# Swapping side chains in an antibody against a bacterial antitoxin

A surface that mixes acidic side chains with aromatic and aliphatic ones poses a chemical problem: a binder must cover the oily groups without leaving charges buried and unpaired. Here that surface belongs to a bacterial addiction module antitoxin, and the binder is an antibody Fv.

Target: MTTISRFDVSEFLDDDELVAEYLTAAMDDENPDVFIGALGDVAKARGIAEIAKASGLGRESLYKSLRGGSKARFETLHKIVQTLGLKMTIVANGPSS

Starting design: VH: QVQLPESGPRLVKPSETLSLTCSVSGESITSRRSYWTWIRQHPGKGLEWIGNIRYNGKTNYSPSLKTRLTISIDTSKNQFYLRLNSATAADTAVYYCAREQILALSSGALLLIIAVWGQGTTVTVSS VL: DIVMTQSPLSLPVTPGEPASISCRSSQSLLFLHSLNLLDWYLQKPGQSPQLLIYLASNRASGVPDRFSGSGSGTYFTLKISRVEAEDVGVYYCMQGLELPLTFGQGTKVEIK

The two are predicted to dock like this:
């Protein structure tokens, strides 16, 4: 009997450059929940317990902040990104569309 | 430009081990954005995905071949390998190596696509 | 394993005319509510397969715009608006939703 299985994104999130690319691509979506969800995938791949310890956030607080539809403050999301060893950068859009 | 020539014996006797080498050029085999992949094409039939390997040695195998299958990697030679034990006539095929490339989408998905294929090598399993 | 079924298996065409190939999957290929994990490949005579369409409808780099893909869930279509001589070969659909990756049987397109 064949069961439907979802693609497990966490399998590929062991590389900082790919993680940065993944999160950057997710930020291009109009829906901010896409980025929050992607950040949650990265956090799960790297270890929620380790991030909670390093960031000073509780484990349940991390899960709530990284849930779609959450109203996480920017400072919370920024702290999670920093804890992952990543840096947010703003670049100008190119002249062509 | 990435190239993936396959090499190895073209004739394999039944019950023996089918062994192939894929030599990767134009990209390091340690790229974390790639799975290095074996696919075969049976005579008069379509394509069959065999399995893949990542730079760190992690493998995924087709369930139908898993018990006979080993895929390995040698990063110092920029090569990856296929070993298929206990060969039968059903293993006669054109064997391709390929690169499954990770694609990050704005929808928040990571996907694998097979963007680059080797030229293929025919292996016949016959007495 | 997800079974992929193509129709037709043989498609003789006249240059300049449209062509259409269908692909049906045994399970929905819809992922994350919007992504259809279905790719199309062309294997020209004597060559390796090459990617034409990914995610049901996106043309790969360098693929002419006469190729278009559509469909969702379990039923997908590849269309060639006007077939050219260089388009002959075997077309395969492939599902990327779960391992093992699986292909349709192939559709041989040839000039009649």
């Amino acid at each position: 009997m064949t069961t439907i299985s979802r693609f497990d994104v966490s399998e590929f999130l062991d590389d900082d450059e790919l993680v940065a690319e993944y999160l950057t691509a997710a930020m291009d979506d109009e829906n901010p929940d896409v980025f929050i969800g992607a950040l949650g995938d990265v956090a799960k791949a790297r270890g929620i317990a380790e991030i909670a310890k390093a960031s000073g956030l509780g484990r349940e607080s991390l899960y709530k902040s990284l849930r779609g539809g959450s109203k996480a403050r920017f400072e919370t999301l920024h702290k999670i990104v920093q804890t992952l060893g990543l840096k947010m950068t703003i670049v100008a859009n190119g002249p062509s569309s | 430009q990435v190239q993936l020539p396959e090499s190895g014996p073209r004739l394999v006797k039944p019950s023996e081990t089918l062994s192939l080498t894929c030599s990767v050029s134009g990209e390091s085999i340690t790229s974390r954005r790639s799975y290095w992949t074996w696919i075969r094409q049976h005579p008069g039939k379509g394509l069959e995905w065999i399995g893949n390997i990542r730079y760190n040695g992690k493998t995924n195998y087709s369930p139908s071949l898993k018990t006979r299958l080993t895929i390995s990697i040698d990063t110092s030679k920029n090569q990856f390998y296929l070993r298929l034990n206990s060969a039968t006539a059903a293993d006669t095929a054109v064997y391709y190596c390929a690169r499954e490339q990770i694609l990050a989408l704005s929808s928040g998905a990571l996907l694998l696509i097979i963007a680059v294929w080797g030229q293929g090598t025919t292996v016949t399993v016959s007495s | 394993d997800i079974v992929m079924t193509q129709s037709p298996l043989s498609l003789p065409v006249t240059p300049g005319e449209p062509a259409s190939i269908s692909c049906r999957s045994s399970q929905s290929l819809l992922f994350l509510h919007s992504l259809n994990l279905l790719d199309w490949y062309l294997q020209k005579p004597g060559q390796s397969p090459q990617l034409l369409i990914y995610l049901a409808s996106n043309r790969a780099s360098g693929v002419p715009d006469r190729f278009s893909g559509s469909g969702s869930g379990t039923y997908f279509t590849l269309k060639i608006s006007r077939v050219e001589a260089e388009d002959v070969g075997v077309y395969y659909c492939m599902q990327g939703l779960e391992l093992p990756l699986t292909f349709g049987q192939g559709t041989k397109v040839e000039i009649k």

All structures and outcomes here are computed, not measured. Numbering is sequential along each chain. Each variant is compared with the working design, the best one so far.

## Heavy-chain S106P/S107A, light-chain E98Q

Q: Both heavy-chain serines graze the target around Asp29 and Val34, while light-chain Glu98 has no steady partner. What do these swaps do?

A: They give a predicted loss, so the starting design stays. No reliable pose emerges, leaving no contacts to explain why.

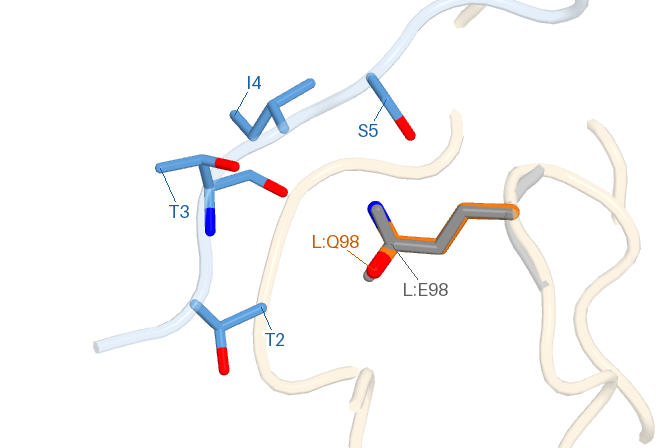
Light-chain E98Q, overlaid on the earlier pose near target Thr3, Ile4 and Ser5, with the old side chain gray, the new one orange and target residues blue. Here and below, any dashes link polar atoms that lie close in one sampled model; some don't hold up in repeat predictions, and the text doesn't count them.

## Heavy-chain L105V/S106P/S107A

Q: Heavy-chain Leu105 brushes target Ala25 and Ala26. What if it shortens alongside the same serine swaps?

A: This variant outperforms in silico and becomes the working design. Heavy-chain Pro106 rests against target Asp28 and Asp29, and the light chain gains packing on target Ile4 and Phe7, though some heavy-chain contacts lapse. Proline may stiffen the loop helpfully, but the previous variant shows it guarantees nothing.

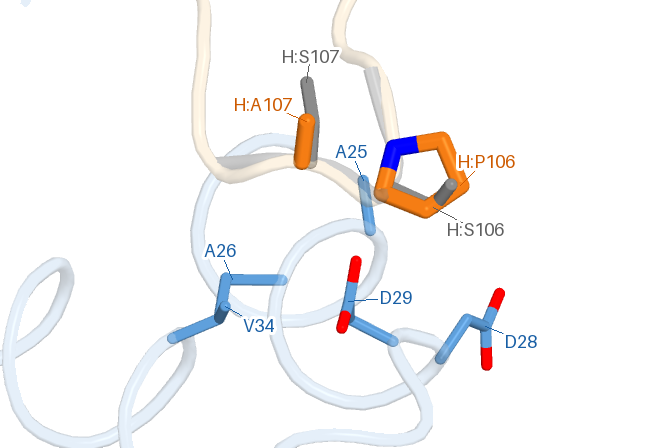
Heavy-chain S106P/S107A beside target Asp28, Asp29 and Val34.

## Heavy-chain P106V/A109E

Q: Heavy-chain Pro106 meets target Asp28 and Asp29, and heavy-chain Ala109 skims target Tyr22. How do valine and glutamate fare?

A: The predicted loss is large, with no dependable pose. Losing proline's rigidity or adding negative charge near an acidic surface could be responsible.

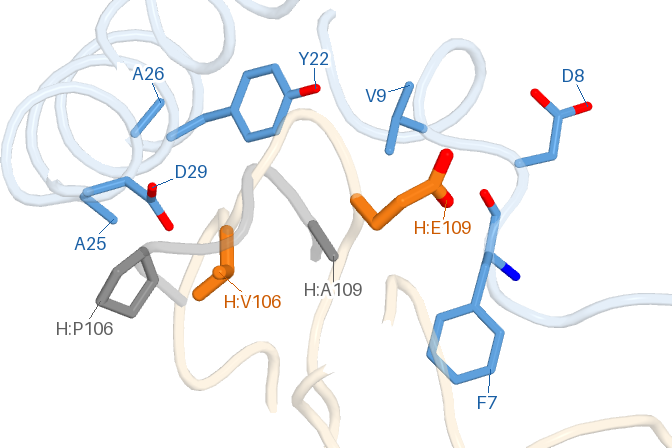
Heavy-chain P106V/A109E, overlaid on the earlier pose near target Asp8, Tyr22 and Asp29.

## Heavy-chain Y35L/R54D/P106S

Q: Heavy-chain Tyr35 and Arg54 both hydrogen-bond to target Glu11 and touch target Phe12. What if they change while heavy-chain Pro106 reverts to serine?

A: The combination is computed to be strongly unfavorable, and its placement is uncertain. Leucine cannot make tyrosine's hydrogen bond, and aspartate may repel the target's nearby acids.

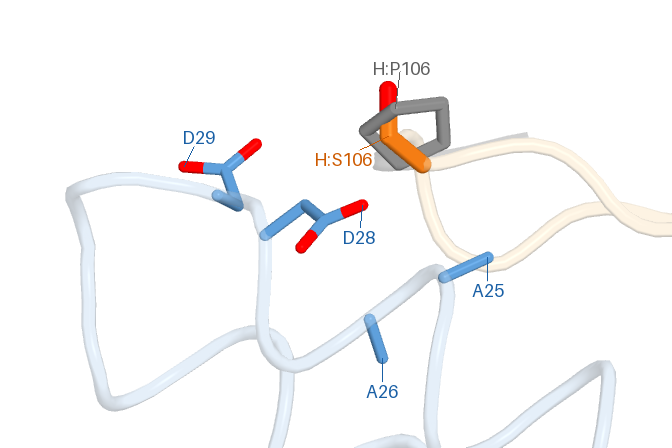
Heavy-chain P106S beside target Ala25, Ala26, Asp28 and Asp29.

## Heavy-chain P106D/L110N

Q: Heavy-chain Pro106 faces target aspartates, while heavy-chain Leu110 sits among target Val9, Phe12 and Tyr22. What do polar replacements bring?

A: They make a far poorer predicted binder with no clear pose. Aspartate probably meets like charges, and asparagine would give up water to enter an oily patch.

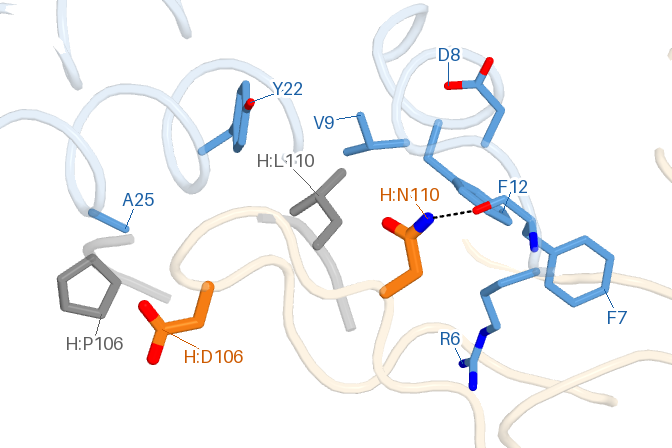
Heavy-chain P106D/L110N with target Val9, Phe12, Tyr22 and Ala25.

## Heavy-chain L112I, light-chain L97Y

Q: Heavy-chain Leu112 contacts target Arg6 through packing and a backbone hydrogen bond, and light-chain Leu97 grazes target Phe7. What follows from reshaping both?

A: The variant underperforms in silico. Heavy-chain Ile112 keeps the packing without the hydrogen bond, and light-chain Tyr97 finds no steady partner. Packing on target Ile4 and Asp28 is lost elsewhere, suggesting shifted loops.

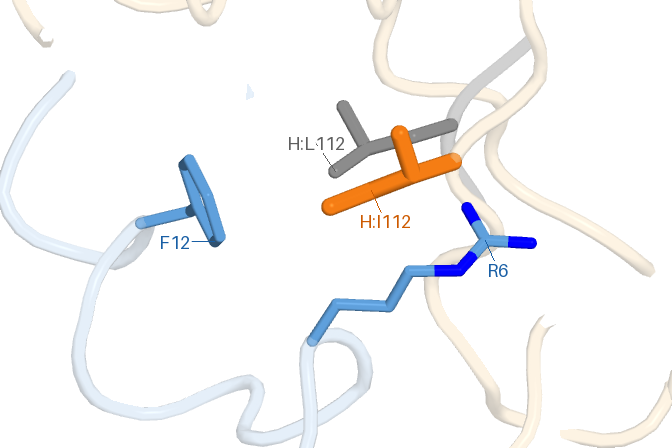
Heavy-chain L112I beside target Arg6 and Phe12.

## Heavy-chain L110F/I114M, light-chain L37I/L99F

Q: Heavy-chain Leu110 occupies the oily patch, while heavy-chain Ile114 lacks steady contact. Light-chain Leu37 meets target Phe7, and light-chain Leu99 meets target Ile4 and Arg6. How do other hydrophobic shapes compare?

A: They bring a predicted gain and are all carried forward. Heavy-chain Phe110 keeps leucine's partners and also reaches target Leu13 and Leu18. The other swaps add no partners, and light-chain Phe99 lets go of target Ile4. Fuller coverage of the patch is a plausible cause, though no swap is isolated.

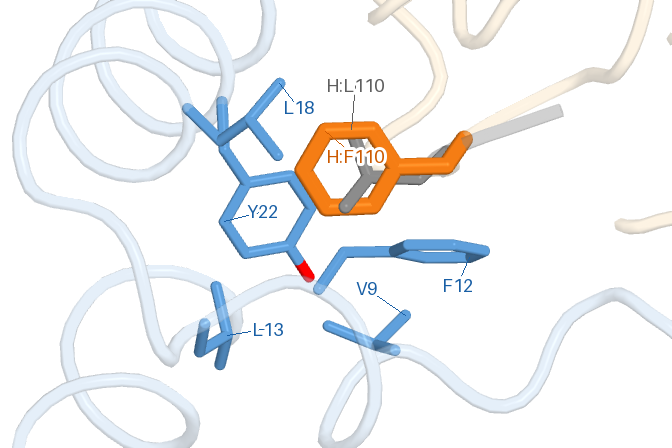
Heavy-chain L110F among target Val9, Phe12, Leu13, Leu18 and Tyr22.

## Heavy-chain I102A/L111I

Q: Heavy-chain Ile102 and Leu111 lie against target Phe12 and Phe7, respectively. What if one shrinks and the other moves its branch?

A: The predicted gain is large, and this becomes the working design. Both residues keep their partners, while heavy-chain Phe110 loses packing on target Leu13 and light-chain Leu97 on target Phe7. These contacts do not explain the gain; relief of crowding is one possibility.

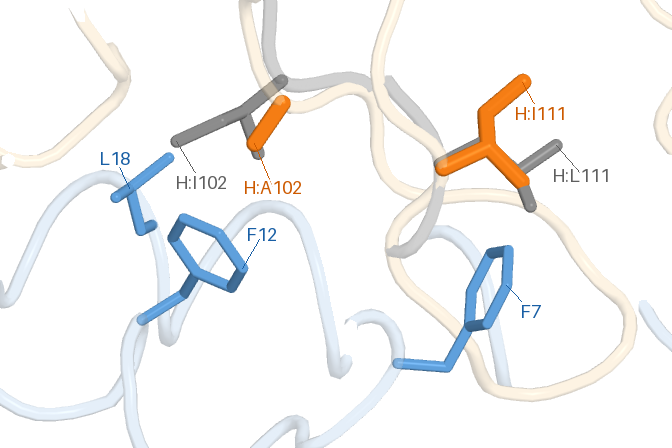
Heavy-chain I102A/L111I with target Phe7, Phe12 and Leu18.

## Heavy-chain Y55F/A102Y/G108L, light-chain L97Q

Q: On the heavy chain, Tyr55 hydrogen-bonds to target Asp14, Ala102 meets target Phe12, and Gly108 skims target Tyr22 and Val34. Light-chain Leu97 brushes the target's N-terminal loop. What happens when all four change?

A: The variant underperforms badly in silico and cannot be placed reliably. Phenylalanine lacks the hydrogen-bonding hydroxyl, and bulk at heavy-chain positions 102 and 108 may crowd the interface.

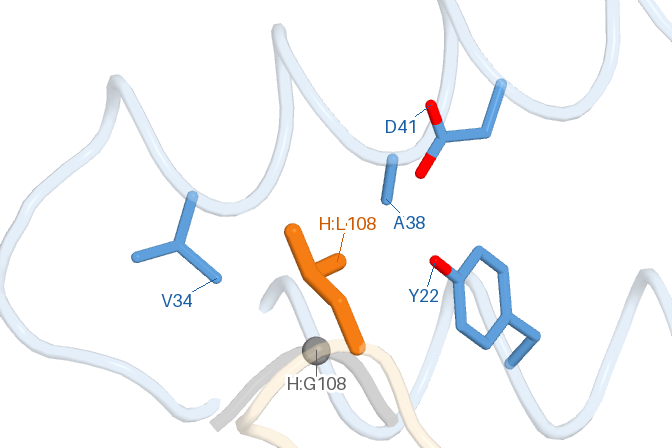
Heavy-chain G108L near target Tyr22, Val34, Ala38 and Asp41.

## Heavy-chain V105M/F110L, light-chain I37V/F99T

Q: Heavy-chain Val105 grazes target Ala25, and heavy-chain Phe110 covers the oily patch. Light-chain Ile37 and Phe99 meet target Phe7 and Arg6, respectively. What if the first grows and the others shrink?

A: A large predicted loss follows. Heavy-chain Leu110 misses target Phe12, light-chain Thr99 only brushes target Arg6, and heavy-chain Pro106 loses packing on target Asp28. Thinner packing probably outweighs a new salt bridge between heavy-chain Arg33 and target Asp15.

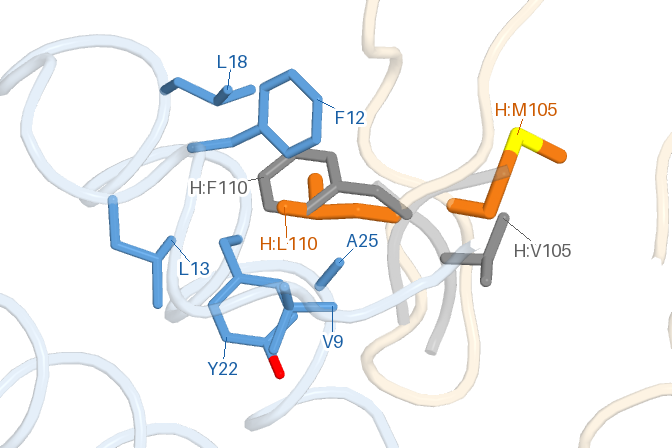
Heavy-chain V105M/F110L with target Phe12, Leu18, Tyr22 and Ala25.

## Heavy-chain R33L/K58D/A102L/A104G

Q: Heavy-chain Arg33 and Lys58 form salt bridges with target Glu21 and Glu11, respectively. Heavy-chain Ala102 and Ala104 touch target Phe12 and Glu21. What comes of altering both charge and size?

A: The result is a much poorer predicted binder without a trustworthy pose. Neither salt bridge can survive these swaps, a likely cause, though the alanine replacements may contribute.

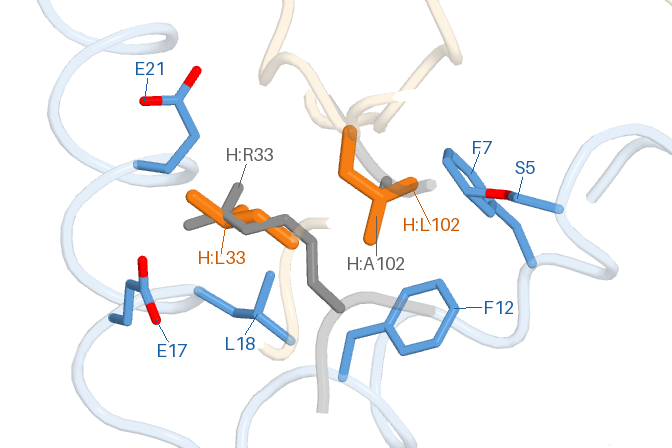
Heavy-chain R33L/A102L near target Phe12, Leu18 and Glu21.

## Heavy-chain R33M/A104R/F110W, light-chain G96A

Q: Heavy-chain Arg33 and Ala104 both meet target Glu21, and heavy-chain Phe110 sits in the oily patch. The backbone of light-chain Gly96 hydrogen-bonds to target Arg6. How does this set fare?

A: It is computed to be highly unfavorable, and the pose is unresolved. The new arginine may not replace the old salt bridge, tryptophan may be oversized, and alanine may distort the light-chain backbone.

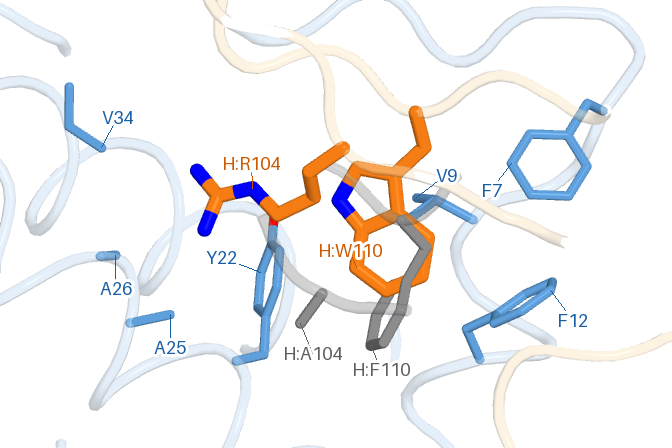
Heavy-chain A104R/F110W with target Val9, Phe12, Tyr22 and Ala25.

## Heavy-chain F110L/I111L, light-chain L101D

Q: Heavy-chain Phe110 covers the patch, heavy-chain Ile111 meets target Phe7, and light-chain Leu101 lies along target Arg6. What do two leucines and an aspartate do?

A: They produce a large predicted loss. Heavy-chain Leu110 keeps the same partners, but heavy-chain Leu111 loses steady contact. Light-chain Asp101 hardly reaches target Arg6 and forms no salt bridge, so it may sacrifice packing for nothing.

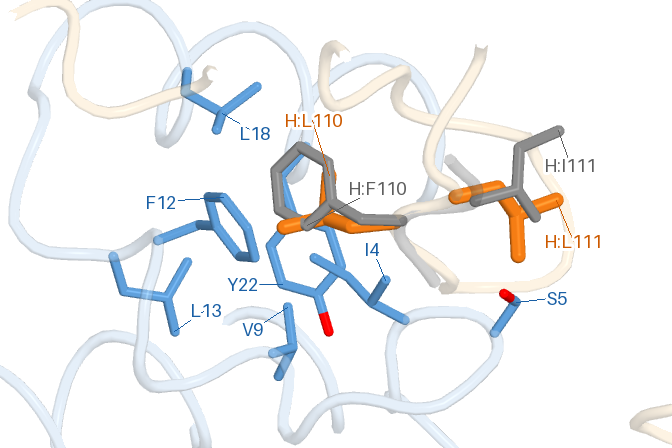
Heavy-chain F110L/I111L with target Val9, Phe12, Leu18 and Tyr22.

## Heavy-chain R33K/P106A/A109P/I111T

Q: On the heavy chain, Arg33 pairs with target Glu21, Pro106 meets target Asp28 and Asp29, Ala109 grazes target Tyr22, and Ile111 touches target Phe7. What results from these charge-preserving swaps?

A: The variant underperforms sharply in silico, with no convincing pose. Moving the proline may reshape the loop, and threonine offers less oily surface. Lysine's own effect cannot be separated.

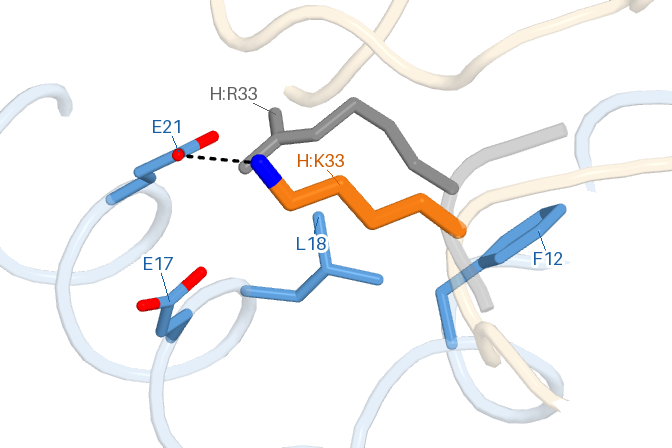
Heavy-chain R33K near target Glu17, Leu18 and Glu21.

## Heavy-chain Y35N, light-chain E98H

Q: Heavy-chain Tyr35 hydrogen-bonds to target Glu11 and leans on target Phe12, while light-chain Glu98 skims target Thr3 and Arg6. What do asparagine and histidine change?

A: Predicted binding is essentially unchanged, and the working design stays. Heavy-chain Asn35 only grazes target Phe12, and light-chain His98 brushes target Ser5. New packing elsewhere on target Phe12 and Phe7 may compensate.

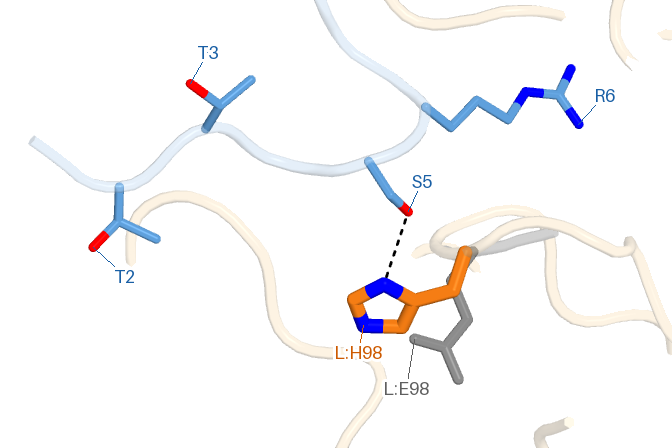
Light-chain E98H near target Thr3, Ser5 and Arg6.

## What this target wants from a binder

The best design carries heavy-chain I102A/L105V/S106P/S107A/L110F/L111I/I114M and light-chain L37I/L99F. It is a far better predicted binder than the start, with a confidently modelled interface.

Final design: VH: QVQLPESGPRLVKPSETLSLTCSVSGESITSRRSYWTWIRQHPGKGLEWIGNIRYNGKTNYSPSLKTRLTISIDTSKNQFYLRLNSATAADTAVYYCAREQALAVPAGAFILIMAVWGQGTTVTVSS VL: DIVMTQSPLSLPVTPGEPASISCRSSQSLLFLHSLNILDWYLQKPGQSPQLLIYLASNRASGVPDRFSGSGSGTYFTLKISRVEAEDVGVYYCMQGLEFPLTFGQGTKVEIK

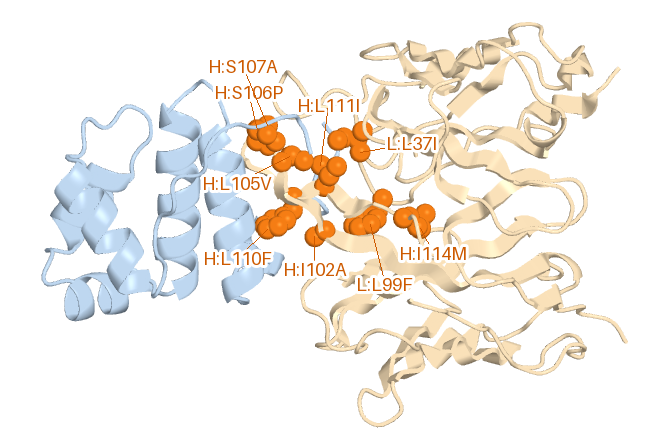
The whole final complex, with the target pale blue, the binder pale orange and side chains that differ from the start as orange spheres.

Because the swaps come in groups, preferences at single positions are inferences. The predictions favor a closely fitted hydrophobic heavy-chain loop: Phe110 against target Val9, Phe12, Leu18 and Tyr22, Ile111 against target Phe7, a small Ala102 beside target Phe12, and a rigid Pro106 by target Asp28 and Asp29.

Around that core, they favor positive charges, with heavy-chain Arg32, Arg33 and Lys58 pairing with target Asp14, Glu21 and Glu11, respectively. Target Arg6 takes a salt bridge from heavy-chain Glu100, a backbone hydrogen bond from light-chain Gly96, and nonpolar packing from heavy-chain Leu112 and light-chain Phe99 and Leu101. Light-chain Phe31 and Ile37 cover target Phe7.

The predictions disfavor combinations that put acids near the target's acids, remove its salt-bridge partners, make the core polar, replace heavy-chain Pro106, or add bulk at heavy-chain positions 102, 104 and 108.